# Designing a nanobody against a DUF2190 family protein

A phenylalanine on one strand of the target, a DUF2190 family protein, is the landmark of this site, with side chains from two of the nanobody's loops gathered around it. Every structure and binding effect described here is a computational prediction, not a measurement.

Target sequence: MAKNYVEDGNVLTLIAPAGGVKSGVPAVIGDLVVVPLVDAAEGEPFAGKTGGVWSLPAAAGLTQGAKCSVLNGELVAAATADSVAFGKITEPTVDGFASAMLIQQ

Starting nanobody: DVQLVESGGGLVQPGGSLRLSCAASGFTSSLSFMGWFRQAPGKEREFIGSIFLSIELTFYAVSEKGRFTISRDNSKNTLYLQMNSLRPEDTAVYYCAAIDIDRSKPKWNYWGQGTLVTVSS

A model of the two together, with the target as the first chain:
């Protein structure tokens, strides 16, 4: 029996980076990409989801199953300059929004 | 309920500029996003861009990058679309729309009546 289990890691308590975080807007904490469940100012603790499917502002042309990144709160095509890998598209872009599964890289 | 009224449409020459306004009234504190769409005759409605109201973060369709700017006047509860370098293919009815804050999946719940923009020499 492993004795070093802590938690499932689906929701983490993290410290908000410079600029703070906004509920529902993807945030980058080092190499983690999370979706905050609450607003938090820089230095404050917050709960962040490490996975799940999220409906977010999105660039046109993102298609189901494609890799995607996030840039300034928007889902964008993978490898878009200055973007961070987010996961994979589950529902394509319609009227400025797409759905994507958050997948830690 | 929320009501949206567009204004500022009209006839403009190619290369010209136009600023559209969208006045929002009613229970506007329930809104999370506002945005602009357009529909040219015989074509499907096209997303132009949006603004996340709480932090005023803007998003644009790639085809409109650099020509169109979304901004807001909080004191007048008004959304703007500044359109520059207009082309004949920008001729369309332009619509303001908004999303209610209490939706698990974003849906453009409210729509204005539209304002016509004609770009012709």
């Amino acid at each position: 029996m492993a004795k070093n289990y802590v938690e499932d890691g689906n929701v983490l308590t993290l410290i908000a980076p410079a600029g703070g975080v906004k509920s529902g807007v993807p945030a980058v904490i080092g190499d983690l990409v999370v979706v905050p469940l609450v607003d938090a100012a820089e230095g404050e603790p917050f709960a962040g989801k490490t996975g799940g499917v999220w409906s977010l502002p999105a660039a046109a042309g993102l298609t189901q199953g494609a890799k995607c990144s996030v840039l300034n709160g928007e889902l964008v095509a993978a490898a878009t300059a200055d973007s961070v890998a987010f996961g994979k598209i589950t529902e394509p872009t319609v009227d400025g929004f797409a759905s994507a599964m958050l997948i830690q890289q | 309920d929320v009501q949206l009224v567009e204004s500022g449409g009209g006839l403009v020459q190619p290369g010209g500029s136009l600023r559209l306004s969208c006045a929002a009234s009613g229970f506007t504190s329930s809104l999370s996003f506002m945005g602009w769409f357009r529909q040219a005759p015989g074509k499907e409605r096209e997303f132009i861009g949006s603004i996340f109201l709480s932090i005023e973060l803007t998003f644009y369709a790639v085809s409109e990058k650099g020509r169109f700017t979304i901004s807001r006047d909080n004191s007048k509860n008004t959304l703007y679309l500044q359109m520059n370098s207009l082309r004949p293919e920008d001729t369309a009815v332009y619509y303001c729309a908004a999303i209610d804050i209490d939706r698990s999946k974003p849906k453009w719940n409210y729509w204005g009546q539209g304002t016509l923009v004609t770009v012709s020499s």

Numbering is sequential along each chain and follows no antibody scheme. The phenylalanine is target F97, met by binder F33 in CDR1 and I99, P106 and W108 in CDR3. Nearby, target D95 sits in a loop against the binder's framework, touching F37 and F47 and forming a salt bridge with R45. Binder K105 pairs with target E91, while CDR2 reaches target K22, V25, P57 and E74. Each trial starts from the parent, the best design so far.

## Trial 1: F to I at position 33

This CDR1 mutation is predicted to be strongly deleterious. The parent's F33 lies against target P57 and F97, whereas the variant cannot be placed reliably. A short, branched isoleucine probably cannot cover both target rings as a flat aromatic side chain does.

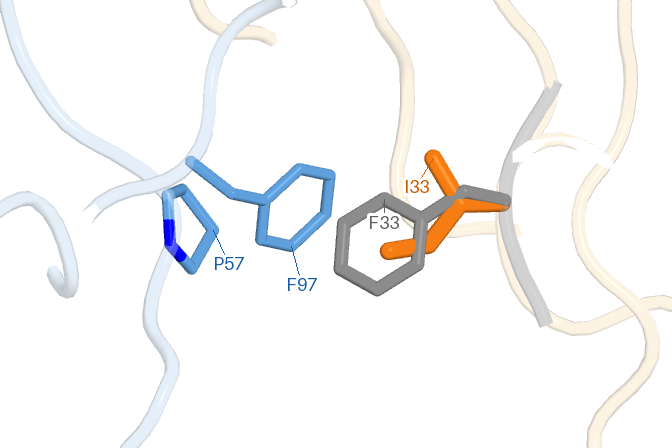
F to I at position 33, overlaid on the parent's pose, with the old side chain gray, the new one orange, and target P57 and F97 blue. The close-ups each come from a single predicted structure, whose polar contacts are dashed; the discussion ignores those that don't recur across predictions.

## Trial 2: F to I at position 52, F to W at 59, K to E at 105, W to Y at 108

The calculation strongly disfavors this set and finds no dependable pose. In the parent, F52 meets target V25, F59 meets target P57 and E74, and W108 meets target D95 and F97. Glutamate at 105 would also replace the salt bridge to target E91 with like charges, though no single mutation can be blamed.

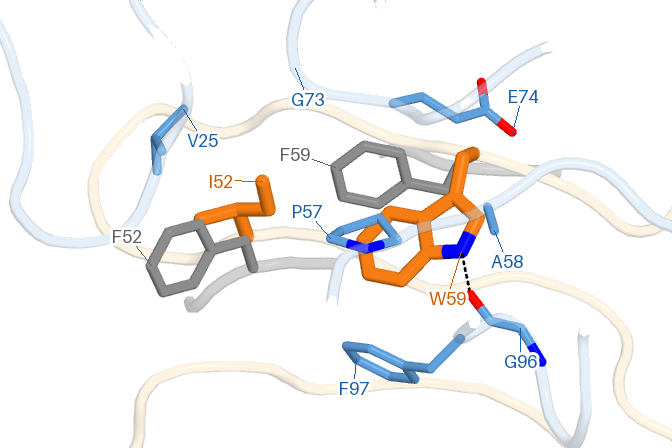
F to W at position 59 and F to I at 52, near target V25, P57 and E74.

## Trial 3: F to L at position 33

Leucine makes a much poorer predicted binder. With the pose uncertain, nothing can be seen to replace the packing on target P57 and F97. Leucine branches farther from the backbone than isoleucine yet also fares badly, suggesting that the missing ring matters more than the branch point.

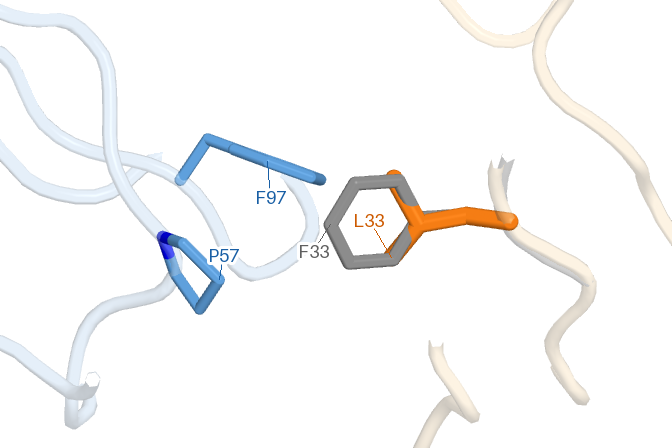
F to L at position 33, overlaid on the parent's pose beside target P57 and F97.

## Trial 4: F to Y at position 59

This CDR2 mutation is predicted to destabilize the complex greatly. F59 rests on target P57 and E74, and adding just a hydroxyl leaves no trustworthy pose. The group may lack room or be costly to strip of water, but there are no new contacts to confirm either idea.

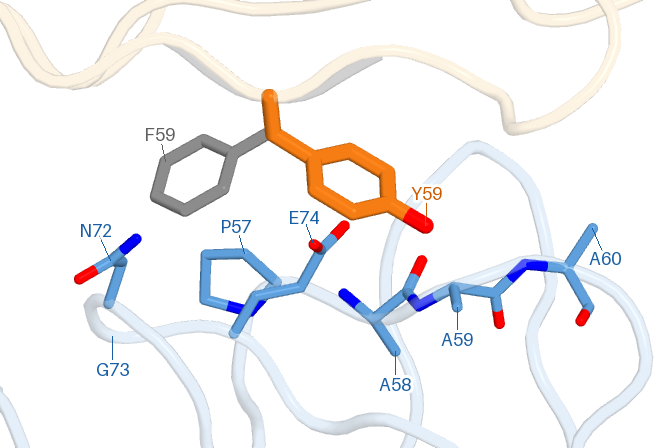
F to Y at position 59, overlaid on the parent's pose near target P57, N72 and E74.

## Trial 5: F to V at position 33, F to W at 52, F to N at 59

Together these are heavily disfavored by the calculation. They remove both rings that touch target P57 and enlarge the one on target V25, and the nanobody has no clear placement. Lost cover over the proline is a plausible cause, though the three effects cannot be separated.

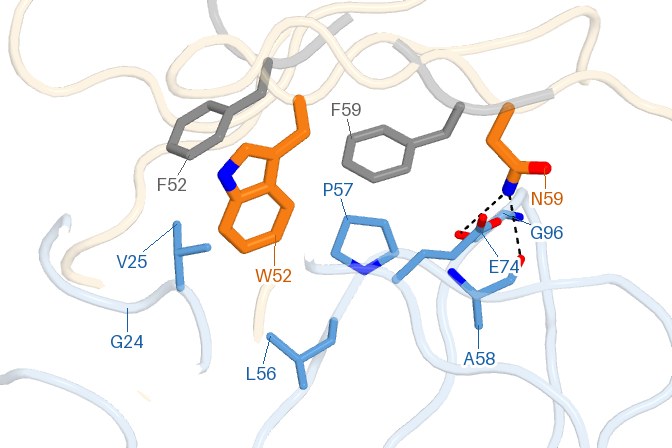
F to N at position 59 and F to W at 52, near target V25, P57 and E74.

## Trial 6: F to Y at position 33, L to K at 57, D to S at 102, P to R at 106

The combination is predicted to be deleterious, and its pose is unresolved. In the parent, L57 grazes target N72, D102 has no lasting contact, and P106 sits on target S55 and F97. Tyrosine preserves the ring at 33, but a long, charged arginine may fit badly where the compact proline sits.

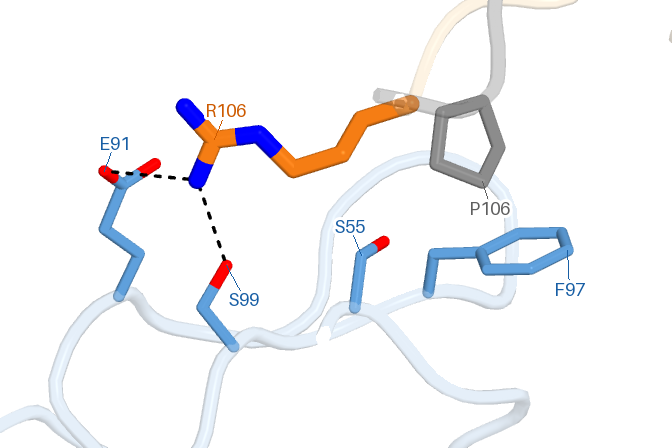
P to R at position 106, with target S55, E91 and F97.

## Trial 7: I to Q at position 55, L to Q at 57, W to Y at 108

The result is a far poorer predicted binder with no settled pose. The parent's I55 leans on target K22, while W108 packs against target D95 and F97 and hydrogen-bonds to the D95 backbone. Tyrosine may be unable to do both of tryptophan's jobs, although the glutamines could also contribute.

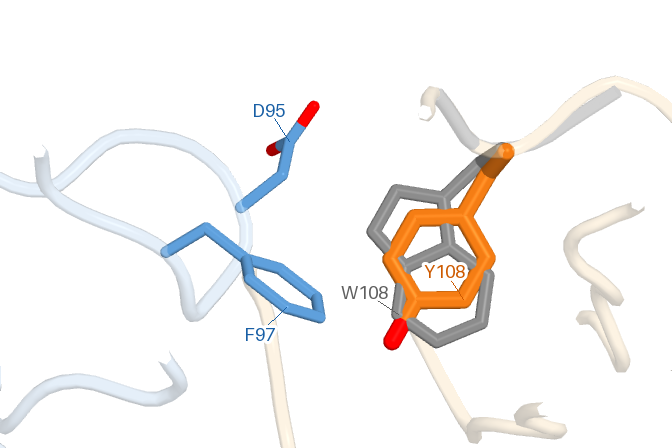
W to Y at position 108, overlaid on the parent's pose beside target D95 and F97.

## Trial 8: F to M at position 33, F to M at 59, P to R at 106

These mutations are predicted to destabilize the complex severely. All three alter packing around target P57 or F97, and no reliable arrangement emerges. Methionine is hydrophobic but flexible, so it may be a poor substitute for a rigid ring; the arginine clouds that reading.

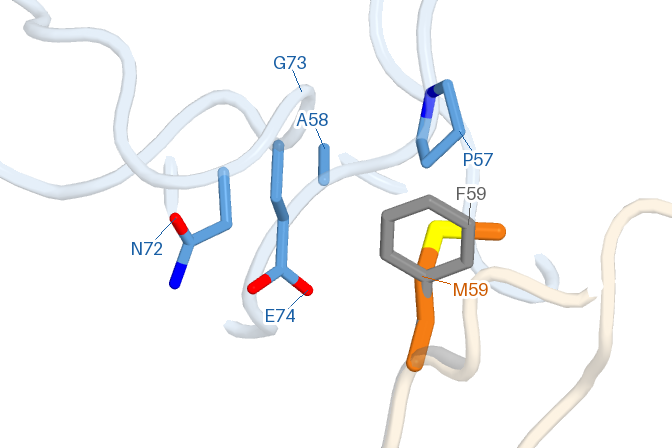
F to M at position 59, overlaid on the parent's pose near target P57 and E74.

## Trial 9: F to Y at position 52, I to D at 55, L to S at 57, F to R at 59

The calculation disfavors this version of CDR2. R59 retains the packing on target P57 and E74 and adds a hydrogen bond to the backbone of target N72. However, Y52 only brushes target V25, D55 loses target K22, and S57 makes no persistent contact. The losses appear to outweigh the added bond.

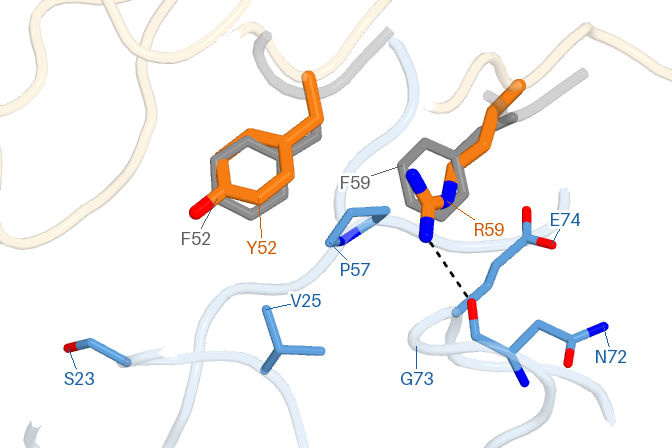
F to R at position 59 and F to Y at 52, with target V25, P57, N72 and E74.

## Trial 10: P to N at position 106

This CDR3 mutation is predicted to be beneficial, and the variant becomes the parent. Proline simply rests against target S55 and F97. Asparagine keeps the F97 contact, hydrogen-bonds to both the side chain and backbone of S55, and bonds to S55 through its own backbone too. Unlike proline, it has hydrogen-bond donors, which likely suit this polar spot on the strand.

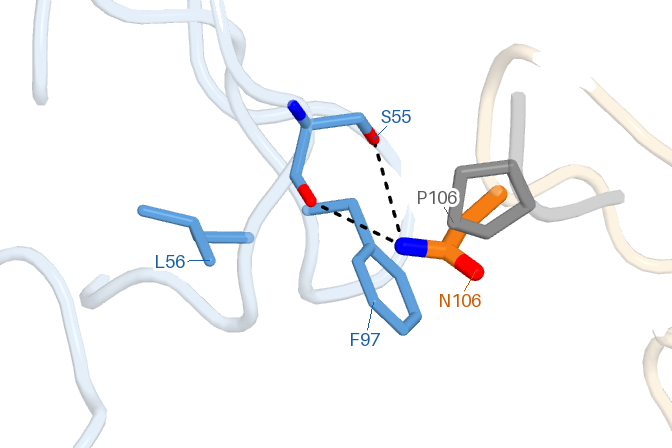
P to N at position 106, with target S55, L56 and F97.

## Trial 11: F to I at position 33, F to L at 52, K to Q at 105, W to Y at 108

Against the new parent, this set is predicted to be highly deleterious. It yields no credible pose. Glutamine removes the charge paired with target E91, and the side chains on target V25, P57 and F97 shrink. Isoleucine at 33, already damaging alone in trial 1, may explain much of the loss.

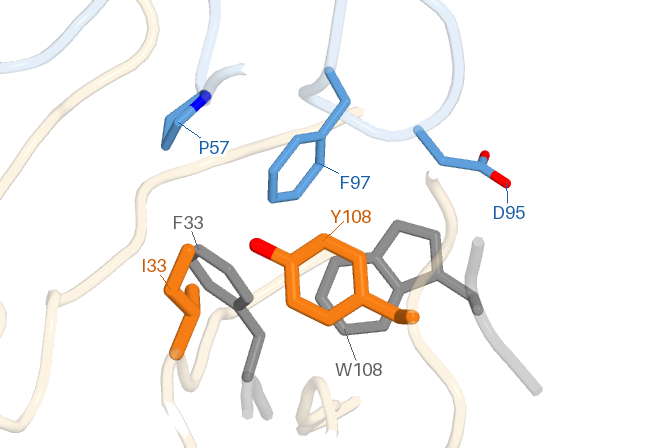
F to I at position 33 and W to Y at 108, with target P57, D95 and F97.

## Trial 12: D to S at position 102, S to P at 104, K to R at 105, N to R at 106

This CDR3 variant is a poorer predicted binder. Positions 102 and 104 have no steady partner before or after, and R105 maintains the salt bridge to target E91. R106 touches target S55 and F97 but lacks asparagine's hydrogen bonds, the most evident candidate for the decline.

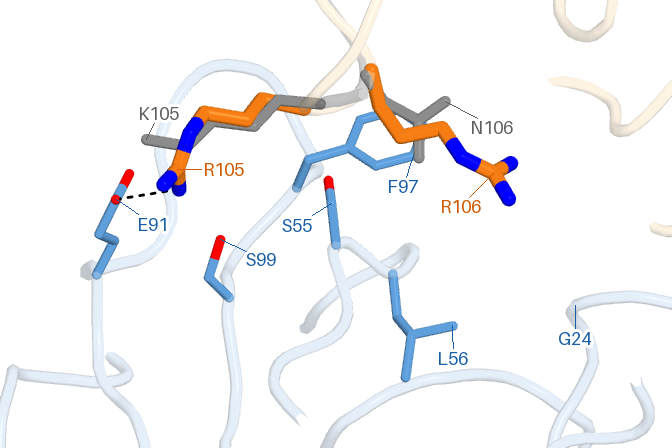
N to R at position 106 and K to R at 105, with target S55, E91 and F97.

## Trial 13: F to E at position 59

Glutamate here is strongly disfavored by the calculation, which leaves the pose in doubt. The mutation takes a ring away from target P57 and would put a negative charge beside target E74. Lost packing and repulsion probably both contribute.

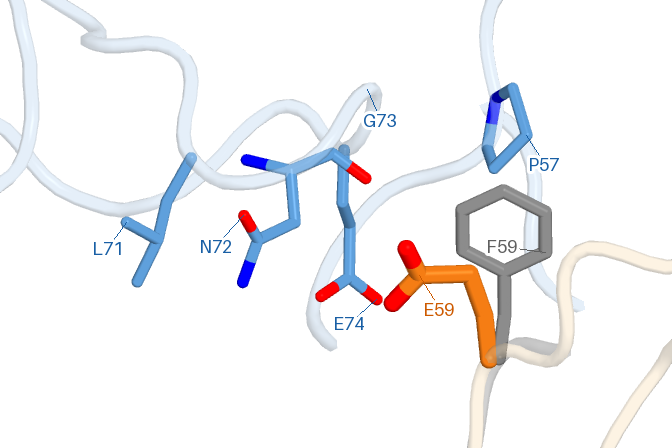
F to E at position 59, overlaid on the parent's pose near target P57 and E74.

## Trial 14: S to D at position 29, D to S at 102, N to R at 106

A large destabilization of the complex is predicted. Positions 29 and 102 remain without stable target contacts. R106 still touches target S55, but both the hydrogen bonds and the packing on target F97 are gone. This again suggests that arginine is a poor replacement for the small amide.

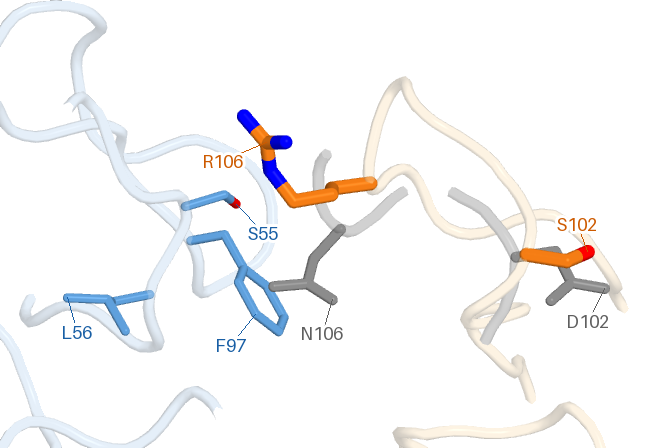
N to R at position 106 and D to S at 102, with target S55, L56 and F97.

## Trial 15: F to Y at position 33, F to L at 52, L to Q at 57, S to R at 104

The calculation favors this set, and all four mutations pass into the parent. Y33 preserves ring packing on target P57 and F97. Q57 turns a glancing contact with target N72 into a hydrogen bond to its backbone, while L52 only skims target V25 and R104 has no steady partner. The new bond may supply the gain, but no variant isolates it.

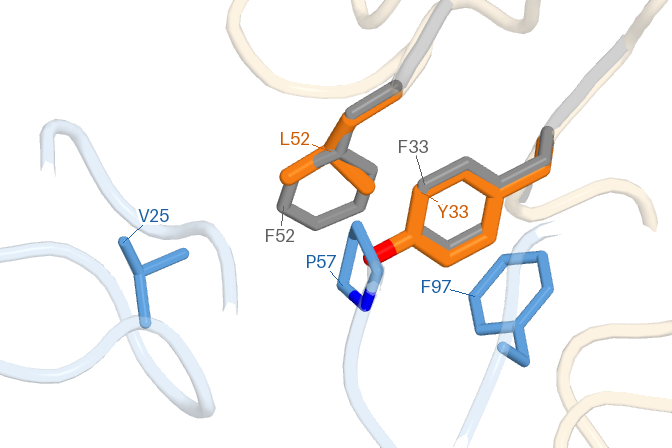
F to Y at position 33 and F to L at 52, with target V25, P57 and F97.

## Trial 16: N to E at position 109

This mutation is predicted to be neutral and is not carried forward. Neither residue at this CDR3 position engages the target consistently, so the added charge presumably has little to act on.

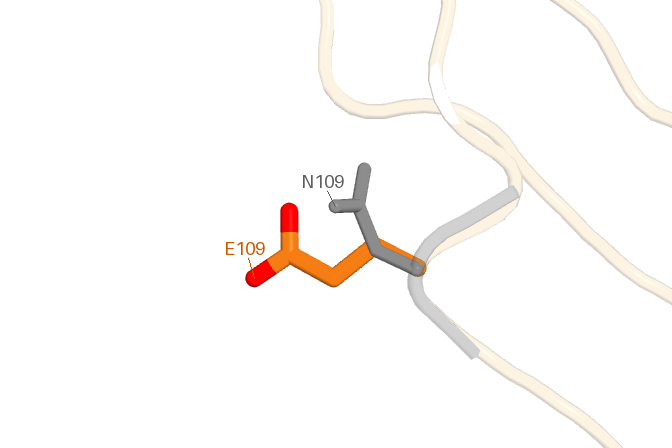
N to E at position 109, with no target residue near enough to draw.

## Trial 17: Q to T at position 57, D to E at 100, K to R at 105, N to R at 106

These four give a much poorer predicted binder. The shorter T57 loses the hydrogen bond to target N72, and R106 keeps its packing but forfeits the bonds to target S55. R105 still pairs with target E91, and position 100 makes no regular contact either way. Losing hydrogen bonds at two sites may account for the size of the drop.

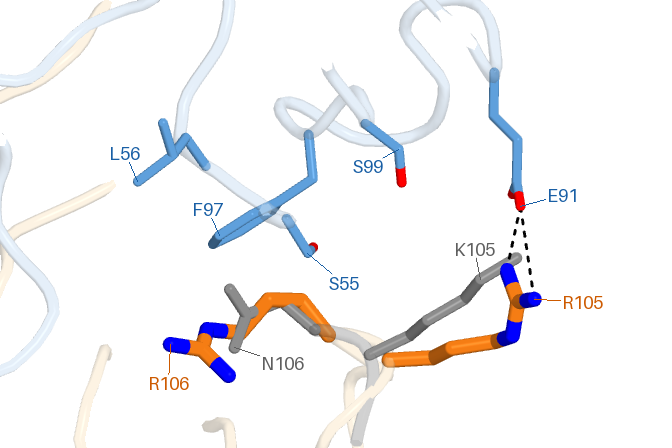
N to R at position 106 and K to R at 105, with target S55, E91 and F97.

## Trial 18: T to V at position 28, R to N at 103, K to R at 105

This trio is predicted to stabilize the complex, and all three mutations are kept. R105 retains the salt bridge to target E91, and its backbone gains a hydrogen bond to target S55 as the backbone of N106 loses one. Positions 28 and 103 have no lasting target contact before or after. This exchange of bonds does not clearly explain the gain.

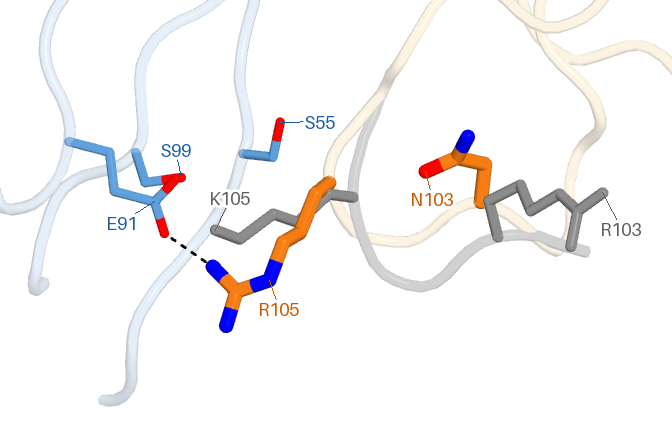
K to R at position 105 and R to N at 103, with target S55, E91 and S99.

## The final design

The trial 18 variant is the best overall, and a far better predicted binder than the start. It carries V28, Y33, L52, Q57, N103, R104, R105 and N106, and its interface is modelled with confidence.

Final sequence: DVQLVESGGGLVQPGGSLRLSCAASGFVSSLSYMGWFRQAPGKEREFIGSILLSIEQTFYAVSEKGRFTISRDNSKNTLYLQMNSLRPEDTAVYYCAAIDIDNRRNKWNYWGQGTLVTVSS

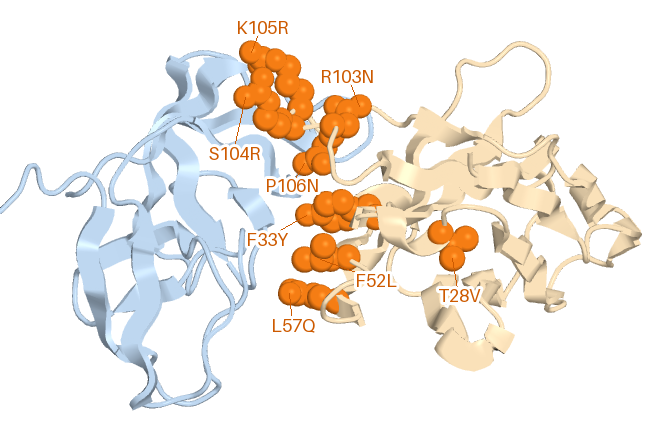
The whole final complex, with the target pale blue, the binder pale orange, and side chains that differ from the start as orange spheres.

## What this target wants from a binder

The predictions favor aromatic rings over target P57 and F97: phenylalanine or tyrosine at binder position 33, phenylalanine at 59 and tryptophan at 108. The case for W108 is less direct, since it is only replaced alongside other mutations. Binder I99 on target F97, and F37, R45 and F47 around target D95, also carry the modelled interface but are never varied.

At the polar parts of the site, the calculation favors asparagine at 106 for hydrogen bonds to target S55, the only gain traced to a single mutation. The favored combinations also have glutamine at 57, reaching the backbone of target N72, and a positive side chain at 105, facing target E91. They keep I55 against target K22, while close packing from position 52 on target V25 appears dispensable.

The predictions argue most clearly against isoleucine or leucine at 33 and tyrosine or glutamate at 59. Every combination with arginine at 106, tyrosine at 108 or no positive charge at 105 is disfavored as well. Even a conservative change depends on its surroundings: the same added hydroxyl is accommodated at 33 and predicted to be very costly at 59.